Substitutions in a minibinder for an Arcadin 1 domain-containing protein

Target, an Arcadin 1 domain-containing protein: MTDDRLVRPLSLTLKGPGKAEETSLLKPKKERIVDLTLPCIEITIQIERRIQRTVIRGGEGDDLLDEGSESAVYNVTSSASVSEYQSMMELFRGGQPHILDPFDGRDVKVAFKSIEYSASNGALKMVLIEDVD

Starting binder: SDLRARYRRILADMYRSILRDYMMYLFWLRRARSPEQRREVFEWYIELGGKAAARYMQELEEFLEEARRQGLLPRRSQ

Folding the sequences together gives this model.
Amino acid sequence: MTDDRLVRPLSLTLKGPGKAEETSLLKPKKERIVDLTLPCIEITIQIERRIQRTVIRGGEGDDLLDEGSESAVYNVTSSASVSEYQSMMELFRGGQPHILDPFDGRDVKVAFKSIEYSASNGALKMVLIEDVD
Amino acid sequence: SDLRARYRRILADMYRSILRDYMMYLFWLRRARSPEQRREVFEWYIELGGKAAARYMQELEEFLEEARRQGLLPRRSQ
């Protein structure tokens, strides 16, 4: 049988409140909910711990202080239609975007660090950072 | 009103999304190494299509609501 180390197809689901319609000032709580799933070419995640190293007086090696885990960083390469890009901009402006982590299934609040979109071919690159309360 | 243009934009975007999904399907299909992996890519592609359909149905519903608000479509009656 073939090697079962499947390179699985990748998706990223993004959710959150969208923009309230400006002409509808009487319903500020009736916000649009954005729910967008993008097929992706690549998703990478970087997770690091903050480790402070202190030299041990008179010896070799370091004394380590683990200051906890840094926020996860998601690097995403995908393709999006114009409508999908506009939905992402609603999430960006709506203030509380979430993703479904494609590797472990967690619902993760994120901030958009950067978005690069090419209207000519729909190419999309973005960097998302886990937003820990 | 620009409703005709909005409708054409929704349809054009839907067809572009269908093509994008198919190109993504082909991309991942080329990476598959076994019949099992090919089935997983196909099921993933079908799931994408379902989510896209739901999304464009929502956009069409919003379009119809706007058209009714502008008085260009009758209200749905019982």

The structures and binding effects described here, however plausible, were computed rather than measured.

1. The first mutant, E36A/W44Y, took the starting binder as its template. In helix 2, Glu36 had no lasting target contact, while Trp44 lay against the target's Pro9, Leu10 and Pro39 and hydrogen-bonded to its Ser11. The calculation strongly disfavored the pair and gave no reliable complex. Tyrosine may have covered this nonpolar patch less well than the larger indole, although its effect was not isolated.

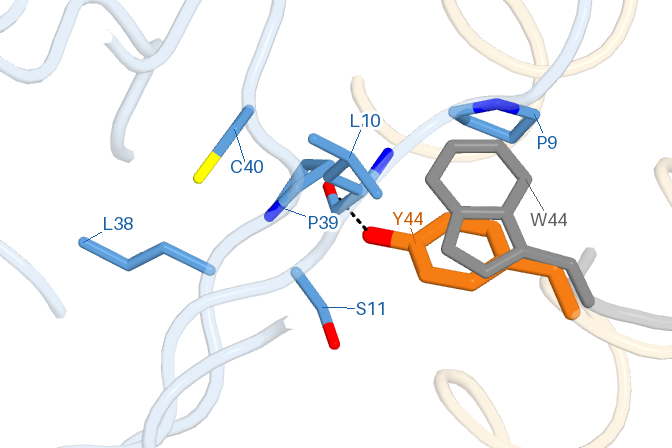
W44Y near target Pro9, Leu10, Ser11 and Pro39, with the old side chain gray, the new one orange and target residues blue. Only one of the repeated predictions is pictured each time, with dashes for its possible hydrogen bonds; some don't hold up in repeat predictions, and the text doesn't count them.

2. R20S/S34Q changed a noncontacting loop serine and Arg20 of helix 1, which touched target Pro39 and Ser79, hydrogen-bonded to the Ser79 backbone and formed a salt bridge with Glu84. The calculation was essentially indifferent, and the template was kept. Ser20 made its own hydrogen bond to target Ser79, suggesting that the salt bridge was dispensable here.

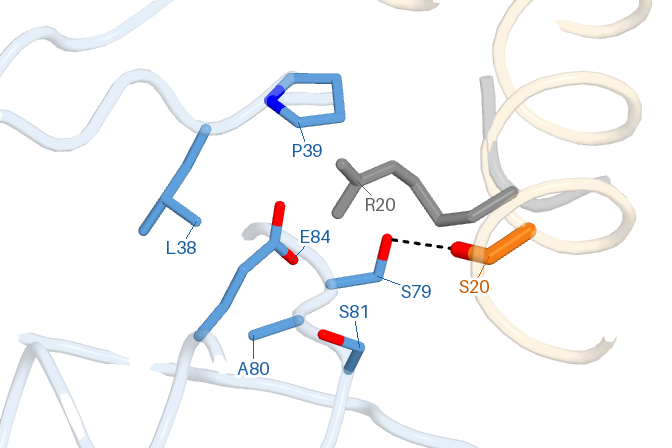
R20S beside target Pro39, Ser79 and Glu84.

3. R20K/L48Q replaced the same arginine along with Leu48 of helix 2, which rested on target Pro39. This mutant was heavily disfavored and could not be placed with confidence. A polar amide probably suited the proline ring poorly, and lysine may not have reproduced arginine's hydrogen bonding.

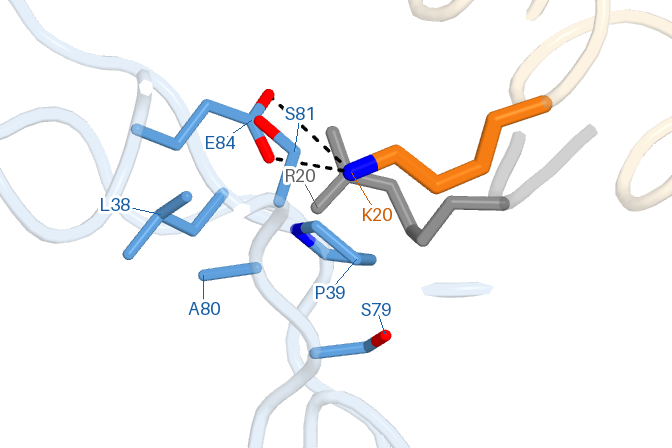
R20K with target Pro39, Ser79 and Glu84.

4. R20H altered only the arginine that spanned target Pro39, Ser79 and Glu84. It was disfavored. His20 merely grazed target residues Ser79 to Ser81, Asn121 and Gly122. The rigid ring apparently matched neither arginine's reach nor serine's compact hydrogen bond.

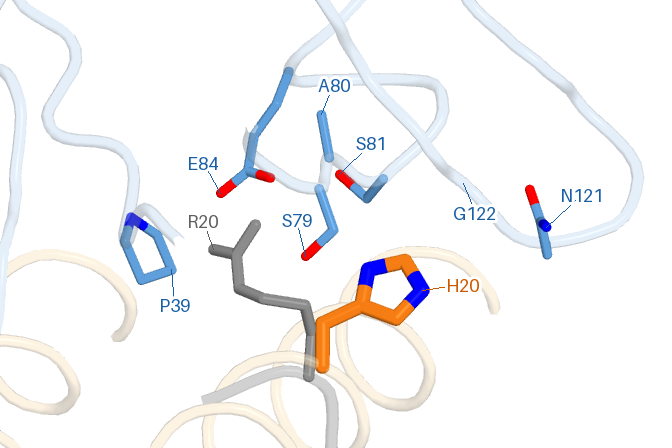
R20H among target Ser79, Ala80, Ser81, Asn121 and Gly122.

5. In helix 2, R55E/Y56F replaced an arginine lying against target Glu84 and a tyrosine brushing target Ser81 and Ser83. The calculation disfavored the result. Glu55 brought a negative charge close to Glu84, making repulsion a likely cause. Phe56 held no steady contact, and hydrogen bonds from binder Asp13 and Glu59 to the two serines disappeared.

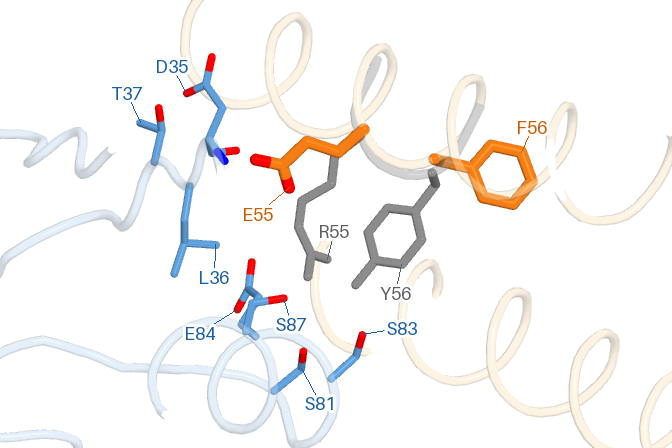
R55E/Y56F facing target Ser81, Ser83 and Glu84.

6. R16W exchanged a helix 1 arginine that scarcely reached target Val82. The mutant was favored and became the template. Trp16 settled against target Ser79, Ala80, Ser81 and Gly122, small residues that leave room for a broad, flat ring. The added packing seemingly outweighed the hydrogen bonds lost by binder Asp13 and Trp44.

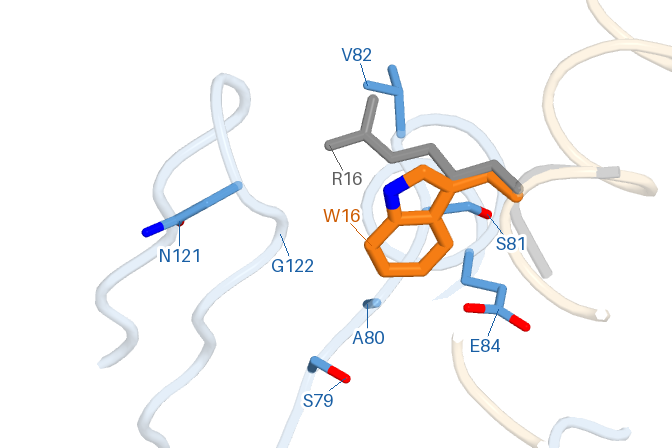
R16W beside target Ser79, Ala80, Ser81 and Gly122.

7. S17T/Q37H changed Ser17 in helix 1, which had no stable partner, and Gln37 in helix 2, which touched target Val7. The calculation favored the pair, and both entered the template. Thr17 lightly brushed target Ser81 and Glu84, while His37 kept the Val7 contact and hydrogen-bonded to target Asp4. Binder Asp13 regained its hydrogen bond to Ser81, though it and Arg20 lost some packing. The new polar contacts may explain the gain, but neither substitution was tested alone.

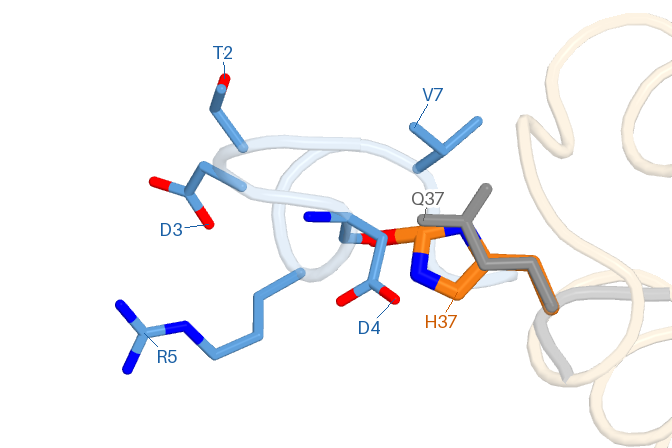
Q37H near target Asp4 and Val7.

8. M24F/F27M/H37N involved Met24 of helix 1, which lay on target Pro39, Cys40 and Ile41; Phe27, also on Ile41; and His37, the partner of target Asp4 and Val7. Neither favored nor disfavored, it left the template unchanged. Phe24 additionally reached target Ser79, and Asn37 bonded to the Val7 backbone, but Met27 and binder Trp28 were both off Ile41. Gains and losses may have canceled.

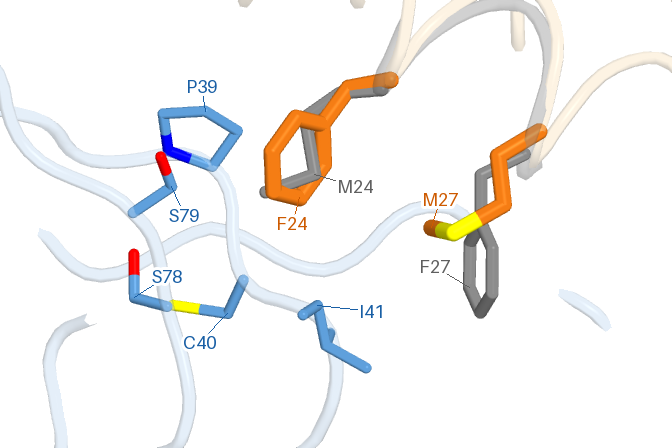
M24F/F27M with target Pro39, Cys40, Ile41 and Ser79.

9. M24F/A54R/R55L again replaced the methionine over target Pro39 to Ile41, now with the noncontacting Ala54 and with Arg55, by then salt-bridged to target Glu84. This combination was favored by the calculation and carried forward whole. Phe24 again extended to target Ser79, Leu55 lay against Glu84, and Arg54 found no partner. Wider aromatic coverage, this time with binder Phe27 retained, plausibly helped, although the credit could not be divided.

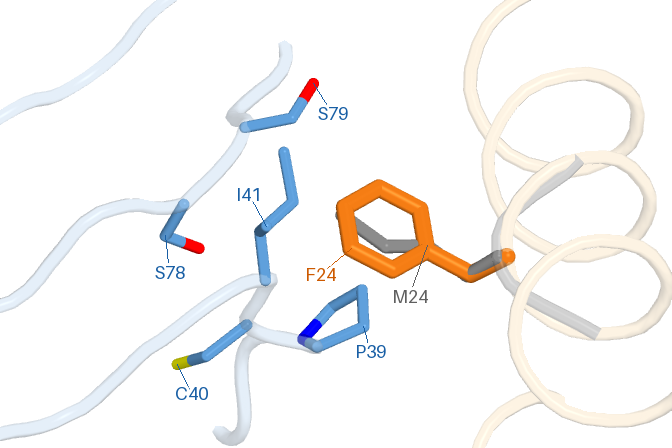
M24F beside target Pro39, Cys40, Ile41 and Ser79.

10. W16L/L55N replaced the indole on target Ala80, Ser81 and Gly122 and the leucine on target Glu84. It was disfavored by a wide margin. Leu16 made no lasting contact, Asn55 bonded instead to the backbone of target Asp35, and binder Asp13 lost a hydrogen bond to target Ser83. Leucine was probably too short to cover the surface that tryptophan had reached.

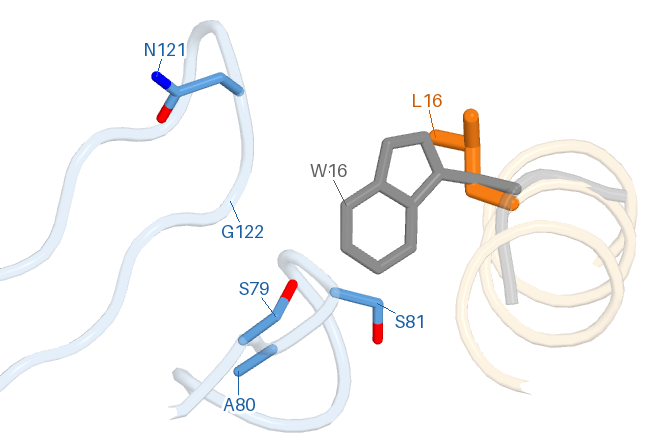
W16L near target Ala80, Ser81 and Gly122.

11. F24A/K51N/E62A changed the ring over target Pro39 to Ile41, a helix 2 lysine hydrogen-bonded to target Thr37, and a glutamate paired with target Arg32. The calculation strongly disfavored it. The binder shifted, none of the new residues held a contact, and its Trp28 and Glu59 lost hydrogen bonds. Shortening side chains on both helices presumably removed too much support.

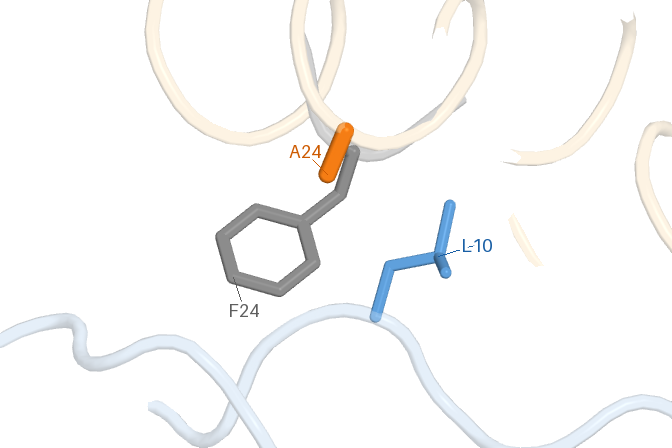
F24A with target Leu10, the template overlaid on the mutant's pose.

12. R20Y/F24Q/K51H altered two residues that shared target Pro39 and Ser79, plus the lysine on target Thr37. The mutant was sharply disfavored, and no dependable arrangement emerged. Putting a polar amide over a largely nonpolar patch was one possible cause.

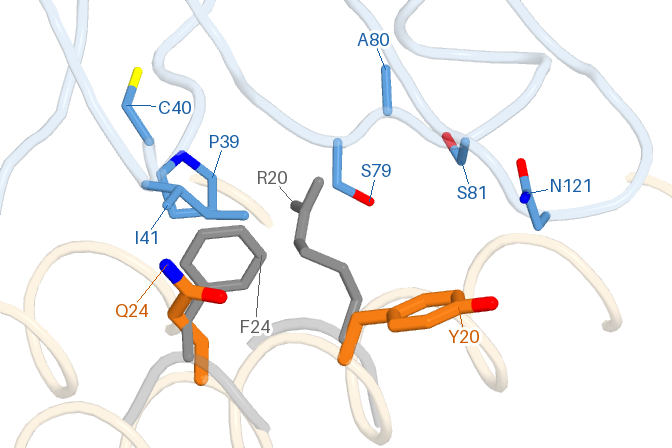
R20Y/F24Q overlaid on the template's pose, near target Pro39, Ile41 and Ser79.

13. W16T/R20N/F24S substituted successive turns of helix 1 that together covered target Pro39 to Ile41 and Ser79 to Ser81. The calculation heavily disfavored the set and could not position it reliably. The smaller polar side chains probably left much of that surface uncovered.

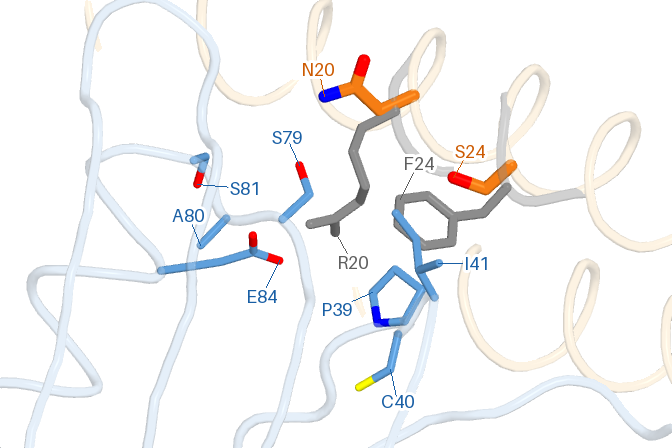
R20N/F24S overlaid on the template's pose, with target Pro39, Ile41, Ser79 and Glu84.

14. H37Q/L55F restored glutamine where histidine touched target Asp4 and Val7, and enlarged the leucine on target Glu84. The mutant was favored and became the template. Gln37 kept the Val7 contact, while Phe55 spread across target Leu36, Ser83, Glu84 and Ser87. Binder Gln58 gained a hydrogen bond to the backbone of target Ile33, and binder Glu59 traded target Ser83 for a salt bridge with Arg32, although binder Glu40 lost its pairing with target Arg8. Fuller packing by the ring was a likely, though unisolated, contributor.

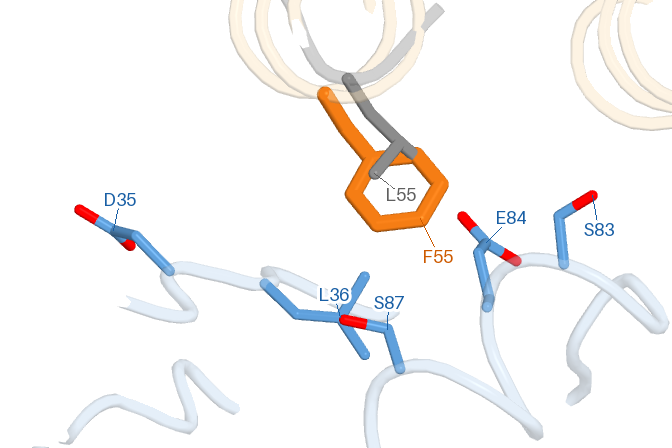
L55F among target Leu36, Ser83, Glu84 and Ser87.

15. R20N/F24S/W28L changed the two helix 1 residues on target Pro39, together with Trp28, which contacted target Arg8, Pro9, Leu10 and Ile41 and hydrogen-bonded to the Cys40 backbone. It was strongly disfavored, with no trustworthy complex. Losing two aromatic rings probably stripped the nonpolar center of the interface.

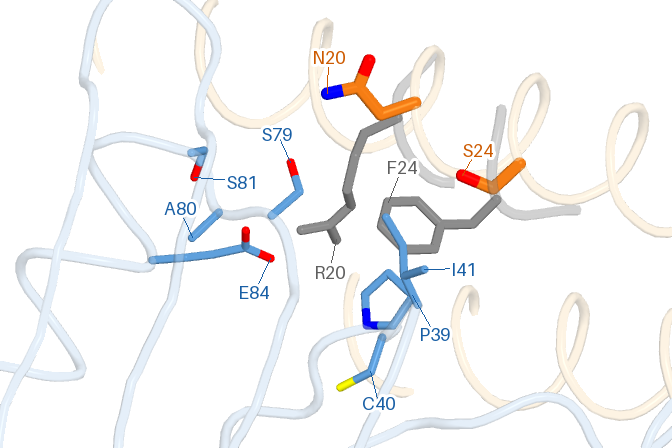
R20N/F24S overlaid on the template's pose, beside target Pro39, Cys40, Ile41 and Ser79.

16. R20L/W28N replaced the side chains that bonded to the target backbone at Ser79 and Cys40. The calculation disfavored this pair severely and left its placement uncertain. Leucine's side chain cannot hydrogen-bond, and asparagine offers far less surface than tryptophan, so either could have been responsible.

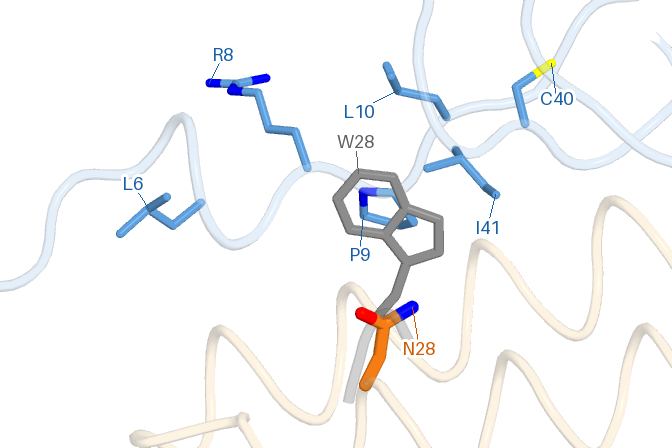
W28N overlaid on the template's pose, near target Arg8, Pro9, Leu10, Cys40 and Ile41.

17. R20A/F55Y truncated the arginine on target Ser79 and Glu84 and added a hydroxyl to the ring on target Leu36 and Ser87. The mutant was greatly disfavored, and no reliable contacts were available to explain why. Alanine lacks the hydrogen-bonding group that serine had offered at position 20, and the tyrosine hydroxyl may have been hard to accommodate.

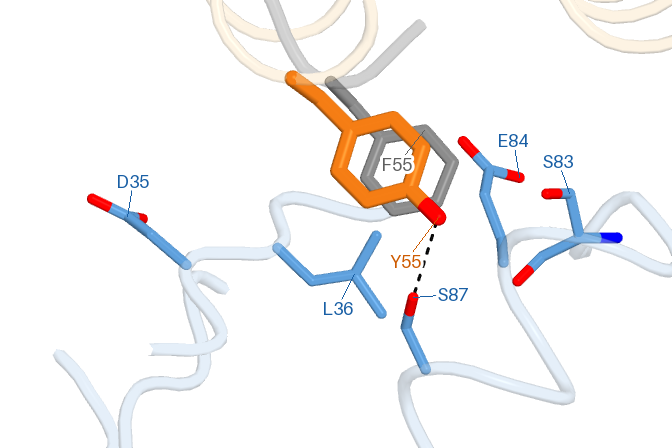
F55Y with target Leu36, Ser83, Glu84 and Ser87.

18. R9E/K51H reversed the charge of a helix 1 arginine that skimmed target Val82 and Ser83, and replaced the lysine lying on target Thr37. It was strongly disfavored and yielded no credible complex. Histidine may have lacked lysine's flexible reach, though the charge reversal could also have mattered.

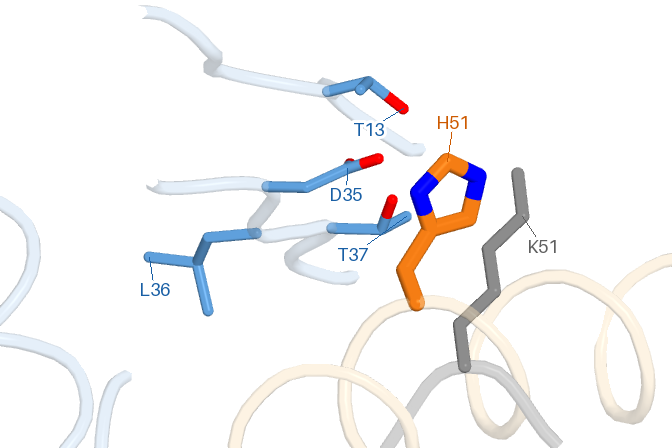
K51H overlaid on the template's pose, near target Asp35, Leu36 and Thr37.

The best design overall was mutant 14, which the calculation strongly favored over the starting binder and modelled with a confident interface. Its net substitutions were R16W/S17T/M24F/A54R/R55F.

Final binder: SDLRARYRRILADMYWTILRDYMFYLFWLRRARSPEQRREVFEWYIELGGKAARFYMQELEEFLEEARRQGLLPRRSQ

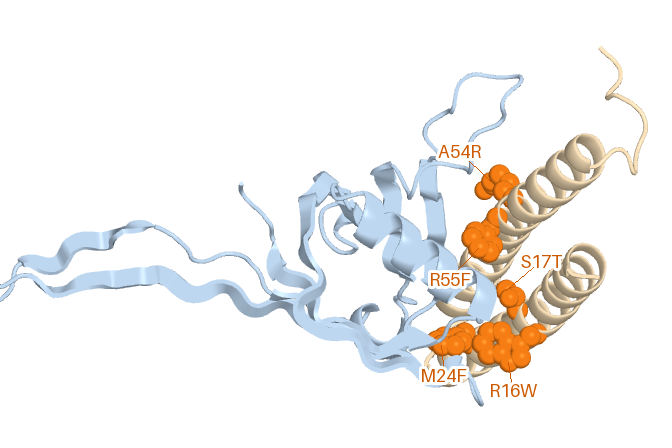
The whole final complex, with the target pale blue, the binder pale orange and side chains that differ from the start as orange spheres.

Against this target, the predictions favored a broad aromatic face spread over two helices. Binder Phe24, Phe27, Trp28 and Trp44, with Val41 and Leu48, covered the target patch around Pro9, Leu10, Pro39 and Ile41. Binder Trp16, the only gain traced to a single substitution, covered target Ala80, Ser81 and Gly122, while binder Phe55 lay between target Leu36 and Glu84. Polar binder residues completed the interface: Asp13 at target Ser83, Lys51 at Thr37, Glu59 and Glu62 at Arg32, and Arg20 at Ser79. Serine, which also hydrogen-bonded to Ser79, was tolerated at position 20 in an early mutant.

The predictions disfavored histidine at position 20. They also went against mutants that shrank the rings at 16, 24, 28 or 44, made Leu48 polar, replaced Lys51 or set a carboxylate beside target Glu84, although each of these warnings came from combined substitutions.